Client: An aspartate in a loop of my target sits against my nanobody's CDR2. The target is the bacterial S4 domain-containing protein YaaA: MAQRVKIETEYIQLQQFLKLINLVSSGGEAKEIIQQGIIKVNGEVEIRRGRKLYSNDSIIIEDVDEFIII

The starting nanobody is: QVQLVESGGGLVQPGGSLRLSCAASGFTFSDFYMNWYRQVPGQGLEWVTSIWPRGTIVYADSVKGRFTVSRDNPKSTVSLQMNSLKPEDTGVYYCMAMDFRPGITNHWGQGTQVTVSS

In silico complex, binder last:
């Protein structure tokens, strides 16, 4: 159901995650998209581009998909 | 063969308006995340706006309230209505189609020139 996204580090930041899945090309683009409130992390709207995402965190992006960090 | 063809660029005075269009072919348009970027002289490529398959629209802060993006899935077109244009909006505007699934590449148009000058 949710797409599983593997990371090689303890965590990645939300802005790095958006680049990893090829939704954005730069941190500036990521910041502006994140601040528009269309992304939920573990069920809550997240507007901080530096939000740390760990294993088992759930990310839902409006109109895109649901993702889980592994 | 995938193609994206931008049109509608031109020379306009500050405060004026232009409407850009992007005609797409060679892929399932309704599945793709559509974007406008611009290349500003002396600067890198700048993201302007995106319109996603189910209608989510996001804008760069620099264009909010002045630009409106839309898509027409049956006609495979994306449009960008640009109002209250400023000299800072001068650049080459590119349409870009993306899908983030593995193995699917981004597709870029050739660009259309927008010049805002008195």
């Amino acid at each position: 159901m949710a797409q599983r996204v593997k990371i090689e580090t303890e965590y990645i930041q939300l802005q790095q995650f958006l680049k990893l899945i090829n939704l954005v090309s730069s941190g500036g683009e990521a910041k502006e998209i994140i601040q528009q409130g269309i992304i939920k992390v573990n069920g809550e709207v997240e507007i901080r581009r530096g939000r740390k995402l760990y294993s088992n965190d759930s990310i839902i992006i409006e109109d895109v998909d649901e993702f889980i960090i592994i | 063969q995938v193609q994206l063809v931008e049109s509608g660029g031109g020379l306009v005075q500050p405060g004026g308006s232009l409407r850009l269009s992007c005609a797409a072919s060679g892929f399932t348009f309704s599945d793709f995340y559509m974007n406008w970027y611009r290349q500003v002289p002396g600067q890198g490529l700048e993201w302007v706006t995106s319109i996603w398959p189910r209608g989510t629209i996001v804008y760069a802060d620099s264009v909010k309230g002045r630009f409106t993006v839309s898509r027409d899935n049956p006609k495979s077109t994306v449009s960008l209505q640009m109002n209250s244009l400023k000299p800072e909006d001068t650049g080459v505007y590119y349409c870009m189609a993306m899908d983030f699934r593995p193995g699917i590449t981004n597709h870029w148009g050739q660009g259309t020139q927008v010049t805002v000058s008195s």

Consultant: That is the target's Asp63, hydrogen-bonded by the backbone of binder residues 54 to 56. Numbering runs sequentially along each chain, without antibody conventions. Every structure and binding outcome here is predicted, and none is measured. Each design is compared with the reference, the best so far.

Client: The binder's Gly55 bonds to Asp63, Ile57 grazes the target's Gln36, and Val58 rests on its Ile33 and Gln36. Is Gly55Asp, Ile57Tyr and Val58Ser worth pursuing?

Consultant: No, it is predicted to bind worse, and has no reliable pose. An aspartate beside Asp63 could repel it, and serine offers less hydrophobic surface than valine, but neither effect is isolated.

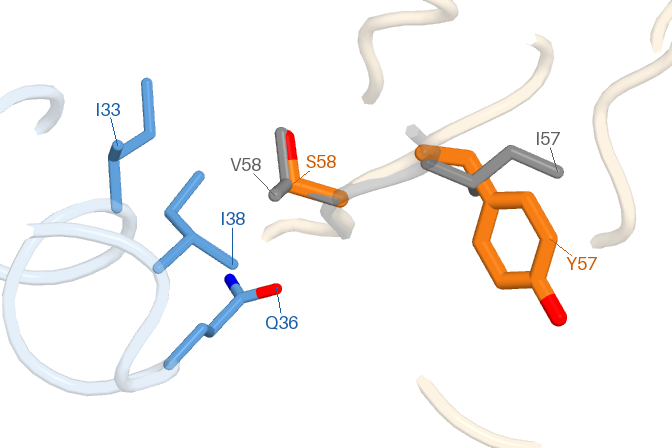
Val58Ser and Ile57Tyr on the reference pose by target Ile33, Gln36 and Ile38, with old side chains gray, new ones orange and target residues blue. Throughout, dashed lines are the polar contacts of just the one model drawn; the text follows the consensus of the predictions, so the two can differ.

Client: Thr56 lies against Asp63, bonding through both backbone and side chain. Is Thr56Ala an upgrade?

Consultant: No, a predicted downgrade, with no dependable placement. Alanine lacks the hydroxyl that suits a carboxylate, so that bond probably helps anchor CDR2.

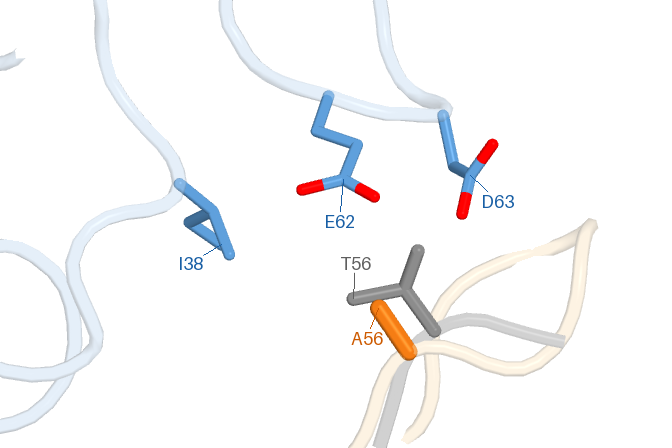
Thr56Ala beside target Ile38, Glu62 and Asp63.

Client: In CDR1, Tyr33 bonds to Asp63's backbone and touches the target's Val64. Thr56 holds Asp63, and Val58 covers Ile33 and Gln36. Briefly: Tyr33Leu, Thr56Glu and Val58Gly, and binding?

Consultant: They severely impair predicted binding, and the pose is uncertain. Together they remove hydroxyls, strip a hydrophobic side chain and put acid next to acid; any of these could contribute.

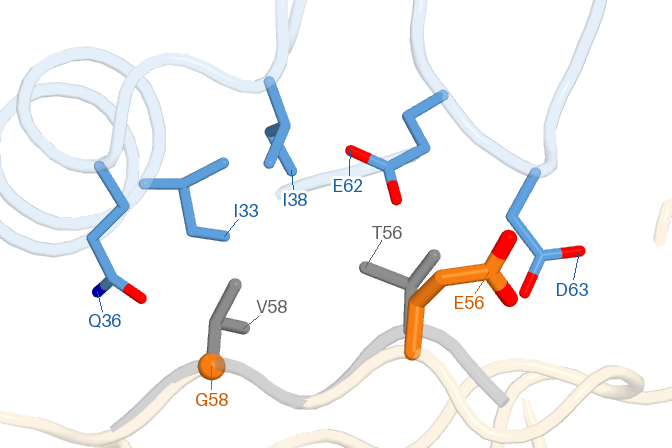
Thr56Glu and Val58Gly on the reference pose, near target Ile33, Gln36, Glu62 and Asp63.

Client: Tyr59 bonds to Gln36 through its backbone. Would Tyr59Leu make the binder better?

Consultant: Probably not; it looks unchanged, so the reference stays. Leucine only brushes the target's Glu32 and Gln36, while the binder's Tyr37 gains a hydrogen bond to target Ser25. The ring at 59 seems dispensable.

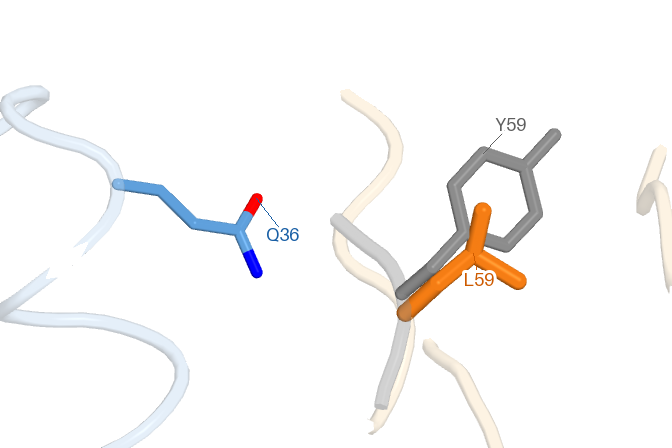
Tyr59Leu beside target Gln36.

Client: Tyr33 contacts Asp63 and Val64, Arg54 sits on Asp63, and Asn106 in CDR3 has no steady partner. Do Tyr33Phe, Arg54Tyr and Asn106Asp cost us anything?

Consultant: Yes, much of the predicted binding is lost, along with a trustworthy pose. Removing a positive charge and adding a negative one may suit this acidic site poorly, though Tyr33's hydroxyl goes too.

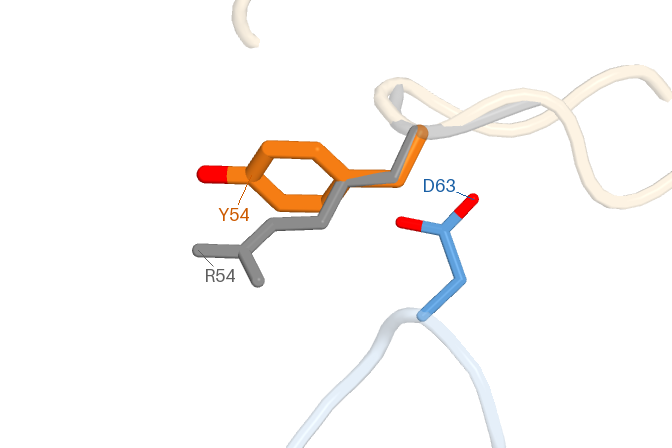
Arg54Tyr on the reference pose, next to target Asp63.

Client: Gly55 and Thr56 bond to Asp63, and Tyr59 to Gln36. Is Gly55Asn, Thr56Gly and Tyr59Phe worth pursuing?

Consultant: No, it is expected to bind far worse, and no convincing complex emerges. Thr56's hydroxyl is gone again, and moving the glycine may reshape the turn around Asp63.

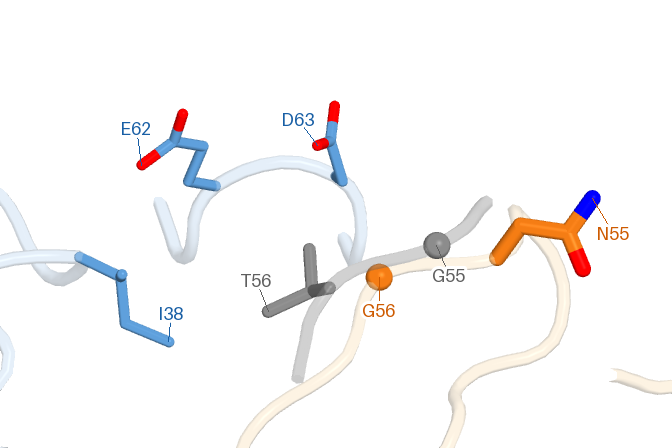
Thr56Gly and Gly55Asn near target Ile38, Glu62 and Asp63.

Client: Take Thr56, on Asp63, and Tyr59, on Gln36. Is Thr56Tyr with Tyr59Ser an upgrade?

Consultant: No, a large predicted downgrade, without a settled pose. Tyrosine's hydroxyl probably sits too far out to replace threonine's, although Ser59 may share the blame.

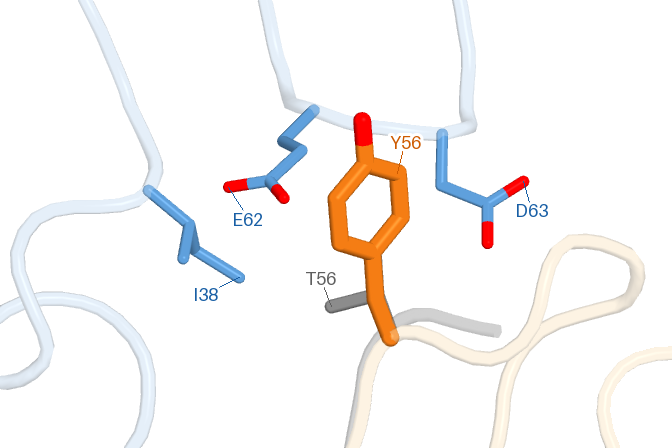
Thr56Tyr on the reference pose, beside target Ile38, Glu62 and Asp63.

Client: Trp52 in CDR2 spreads across the target's Leu23, Ile33, Ile38, Ile61, Asp63 and Val64. Briefly: Trp52Tyr and binding?

Consultant: It improves predicted binding and becomes the reference. Tyrosine touches only Ile38, Asp63 and Val64, but Thr56 now also meets and bonds to the target's Glu62, and Val58 reaches Ile38. The smaller ring may let its neighbours settle closer.

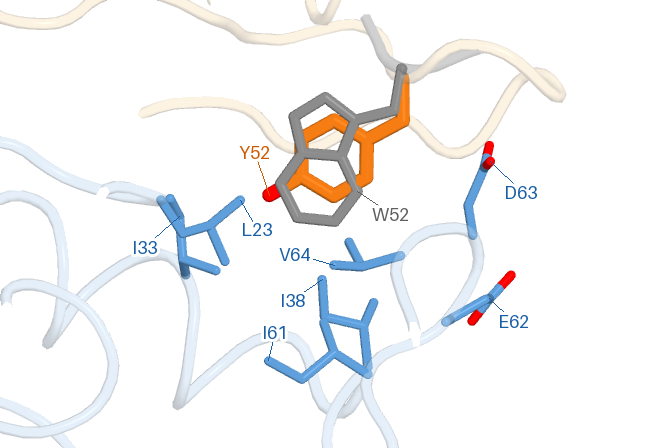
Trp52Tyr among target Leu23, Ile33, Ile38, Asp63 and Val64.

Client: Tyr33 still meets Asp63 and Val64, while Ile104 in CDR3 makes no lasting contact. Would Tyr33Arg with Ile104Ala make the binder better?

Consultant: Probably not; it looks far worse. Arg33 forms a salt bridge with the target's Glu29, lies on Leu23 and bonds to its backbone. Binder Asp99, Ala104 and Asn106 bond to target Asn22, while binder Asp61 loses its backbone bond to Glu32. Those gains don't explain the drop; perhaps a charge beside hydrophobic Leu23 is costly.

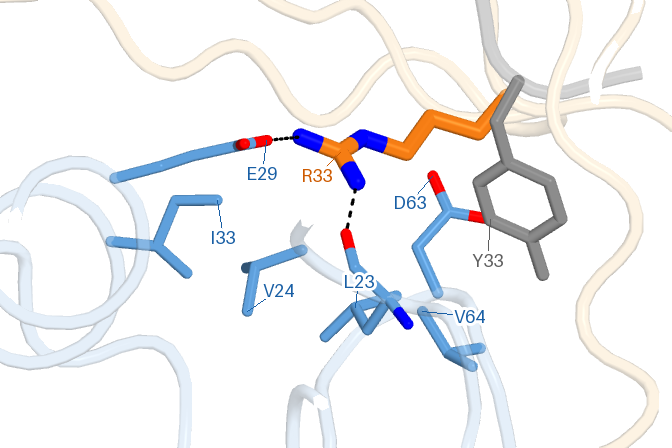
Tyr33Arg near target Leu23, Glu29, Asp63 and Val64.

Client: Tyr33 has those same partners, Val58 covers Ile33, Gln36 and Ile38, and Tyr59 bonds to Gln36. Do Tyr33Trp, Val58Thr and Tyr59Leu cost us anything?

Consultant: Yes, predicted binding drops. Trp33 rests on Leu23 without the Asp63 bond, Thr58 and Leu59 keep their predecessors' contacts, and the binder's Phe100 reaches target Asp65. A polar threonine against isoleucines may be unfavorable, but it isn't tested alone.

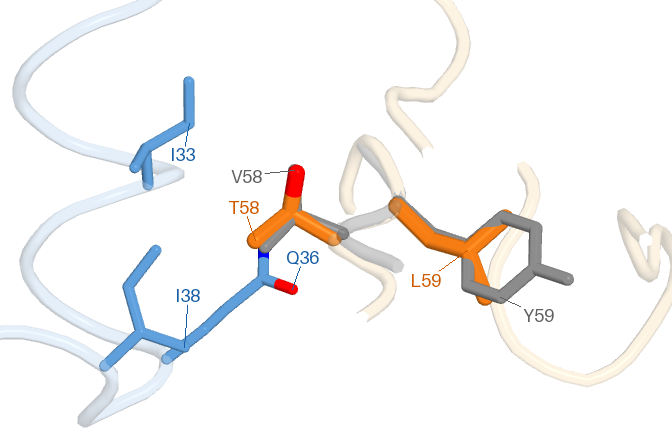
Val58Thr and Tyr59Leu by target Ile33, Gln36 and Ile38.

Client: Besides Tyr33 on Asp63 and Val64, there is Met98 in CDR3 on Leu23, and Ile104 with no steady partner. Is Tyr33Trp, Met98Ala and Ile104Pro worth pursuing?

Consultant: Yes, it is predicted to bind far better, and all three carry into the new reference. Trp33 spans Asn22, Leu23 and Val64, Ala98 skims Asn22, and Pro104 stays clear. Tyr37 bonds to Ser25 and Asp99's backbone to Asn22. Phe100 trades Val64 for the target's Gln3, and Tyr52 leaves Ile38. Since Trp33 also appears in a weaker design, context seems to matter: alanine may make room for the ring, and proline may stiffen CDR3.

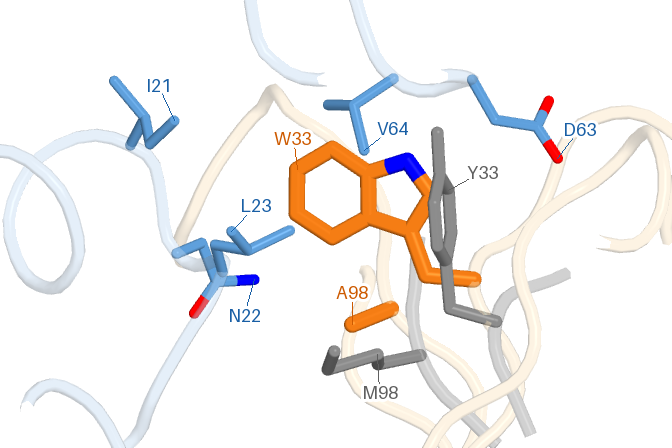
Tyr33Trp and Met98Ala against target Asn22, Leu23 and Val64.

Client: Thr56 now touches and bonds to both Glu62 and Asp63. Is Thr56Ser an upgrade?

Consultant: No, a downgrade in the predictions. Serine keeps the hydrogen bonds but no longer sits snugly on Glu62, although Tyr52 regains Ile38. Threonine's methyl probably adds fit and steadies the hydroxyl.

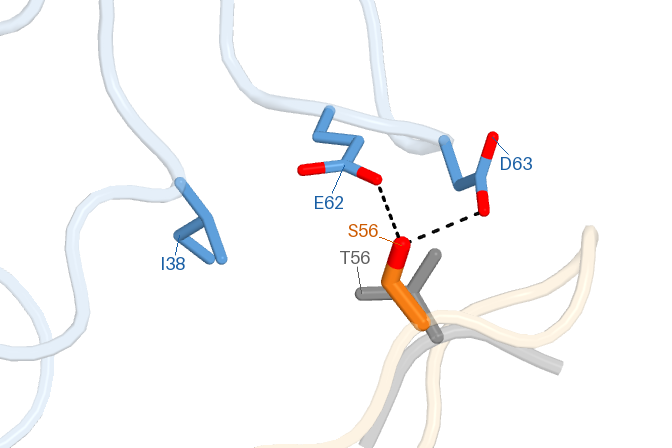
Thr56Ser beside target Ile38, Glu62 and Asp63.

Client: Val58 covers Ile33, Gln36 and Ile38, Phe100 lies on the target's Gln3, Ile21 and Phe67, and Asn106 bonds to Asn22. Briefly: Val58Tyr, Phe100Leu and Asn106Asp, and binding?

Consultant: They sharply impair it in the model, leaving the pose in doubt. Crowding at 58, a missing ring at 100 and a new charge at 106 are all plausible causes.

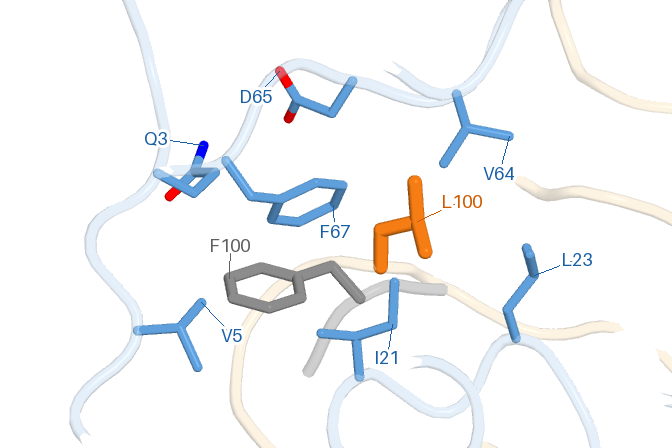
Phe100Leu on the reference pose, near target Gln3, Ile21 and Phe67.

Client: Ile57 just grazes Gln36, and Phe100 meets Gln3, Ile21 and Phe67. Would Ile57Ser with Phe100Tyr make the binder better?

Consultant: Probably, yes; it looks better, and both enter the reference. Ser57 still grazes Gln36, Tyr100 keeps only Ile21, and the binder's Pro53 settles on Asp63. The contacts offer no clear explanation, though more polar side chains may suit these edge positions.

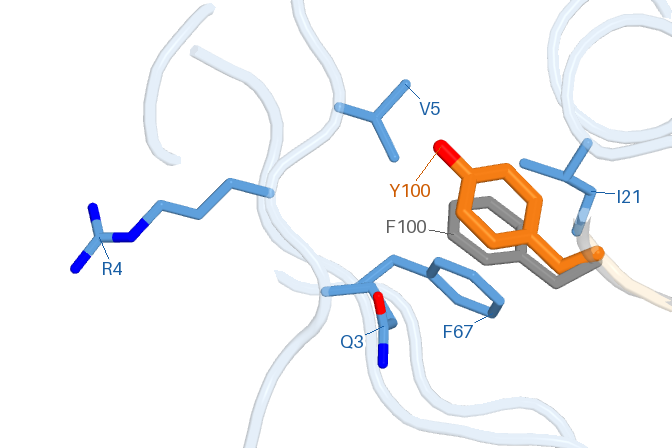
Phe100Tyr near target Gln3, Ile21 and Phe67.

Client: Trp33 covers Asn22, Leu23 and Val64, and Tyr52 touches Leu23, Asp63 and Val64. Do Trp33Val and Tyr52Arg cost us anything?

Consultant: Yes, a great deal of predicted binding. Val33 retains only Leu23, and Arg52 only Asp63 and Val64. Tyr100 abandons Ile21 to lie on Val64 and bond to its backbone. Losing both rings likely leaves the hydrophobic patch poorly covered.

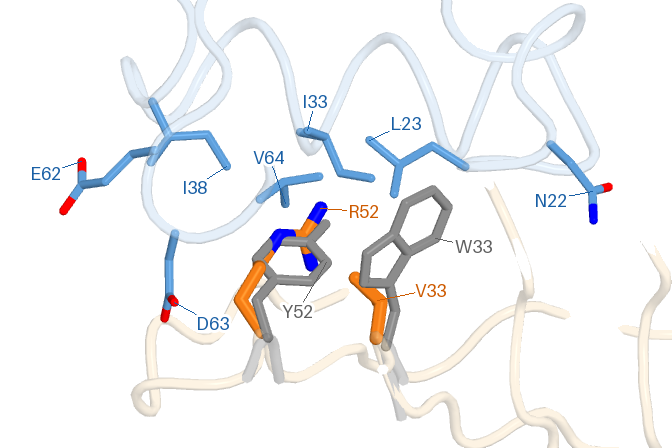
Tyr52Arg and Trp33Val near target Asn22, Leu23, Asp63 and Val64.

Client: Asp99 bonds to Asn22 through its backbone. Is Asp99Glu worth pursuing?

Consultant: Not for binding; the prediction is about the same, so Asp99 stays. Glutamate makes the same backbone bond, which presumably makes side-chain length unimportant.

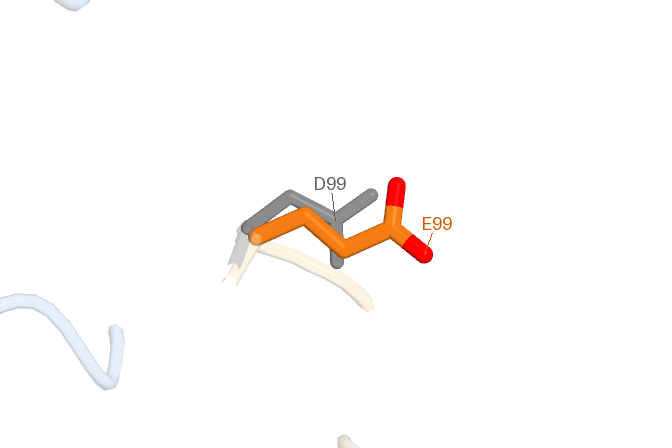
Asp99Glu, with no target residue close enough to draw.

Client: Tyr52 rests on Leu23, Asp63 and Val64, and Thr105 in CDR3 brushes Asn22. Is Tyr52Lys with Thr105Asn an upgrade?

Consultant: No, a steep predicted downgrade, with no reliable pose. As with arginine, a flexible positive side chain seems a poor replacement for the ring despite the nearby acids, though neither is tested alone.

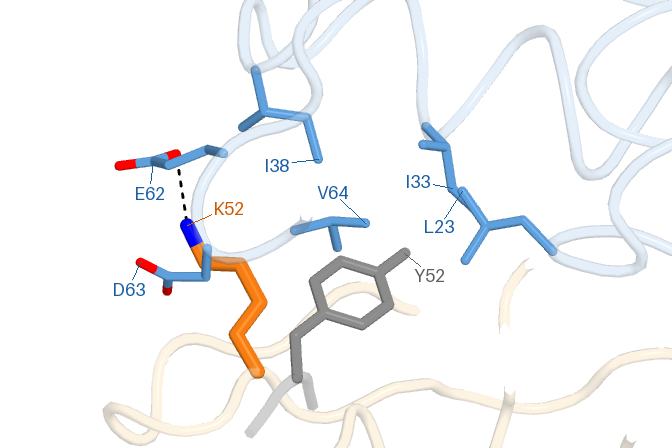
Tyr52Lys near target Leu23, Asp63 and Val64.

Client: Which design comes out best?

Consultant: The one carrying Tyr33Trp, Trp52Tyr, Ile57Ser, Met98Ala, Phe100Tyr and Ile104Pro. Its interface is confidently modelled, and it is predicted to bind far better than the start: QVQLVESGGGLVQPGGSLRLSCAASGFTFSDFWMNWYRQVPGQGLEWVTSIYPRGTSVYADSVKGRFTVSRDNPKSTVSLQMNSLKPEDTGVYYCMAADYRPGPTNHWGQGTQVTVSS

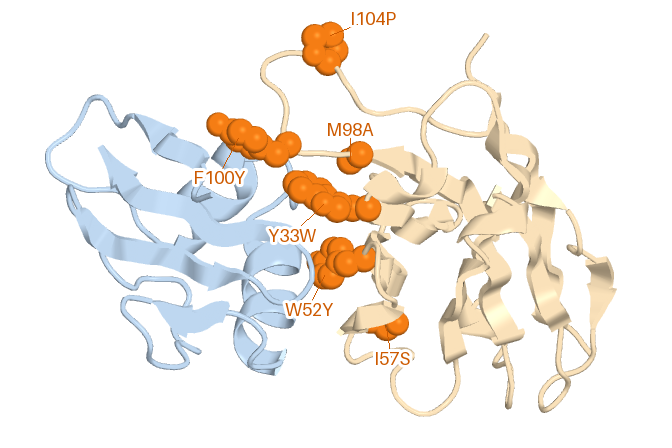
The final complex, with the target pale blue, the binder pale orange and side chains that differ from the start as orange spheres.

Client: So what does this target want from a binder?

Consultant: The predictions favor a CDR2 turn that offers backbone bonds to the target's Asp63, with Arg54 forming a salt bridge, glycine at 55 and threonine at 56. Even serine falls short there.

They favor aromatic cover for the target's Leu23 and Val64: tyrosine over tryptophan at 52, and tryptophan at 33 when accompanied by Ala98 and Pro104. Compact, hydrophobic Val58 suits the target's Ile33 and Ile38, while framework Trp47 and Tyr37 hold the region around its Glu29. In CDR3, Tyr100 rests on target Ile21, and Asp99 and Asn106 bond to Asn22. Positions 59 and 99 tolerate leucine and glutamate respectively.

Avoid replacing Thr56. On the less direct evidence of combined substitutions, also avoid acids facing Asp63, positive charges in place of the rings at 33 and 52, and polar or bulky residues at 58.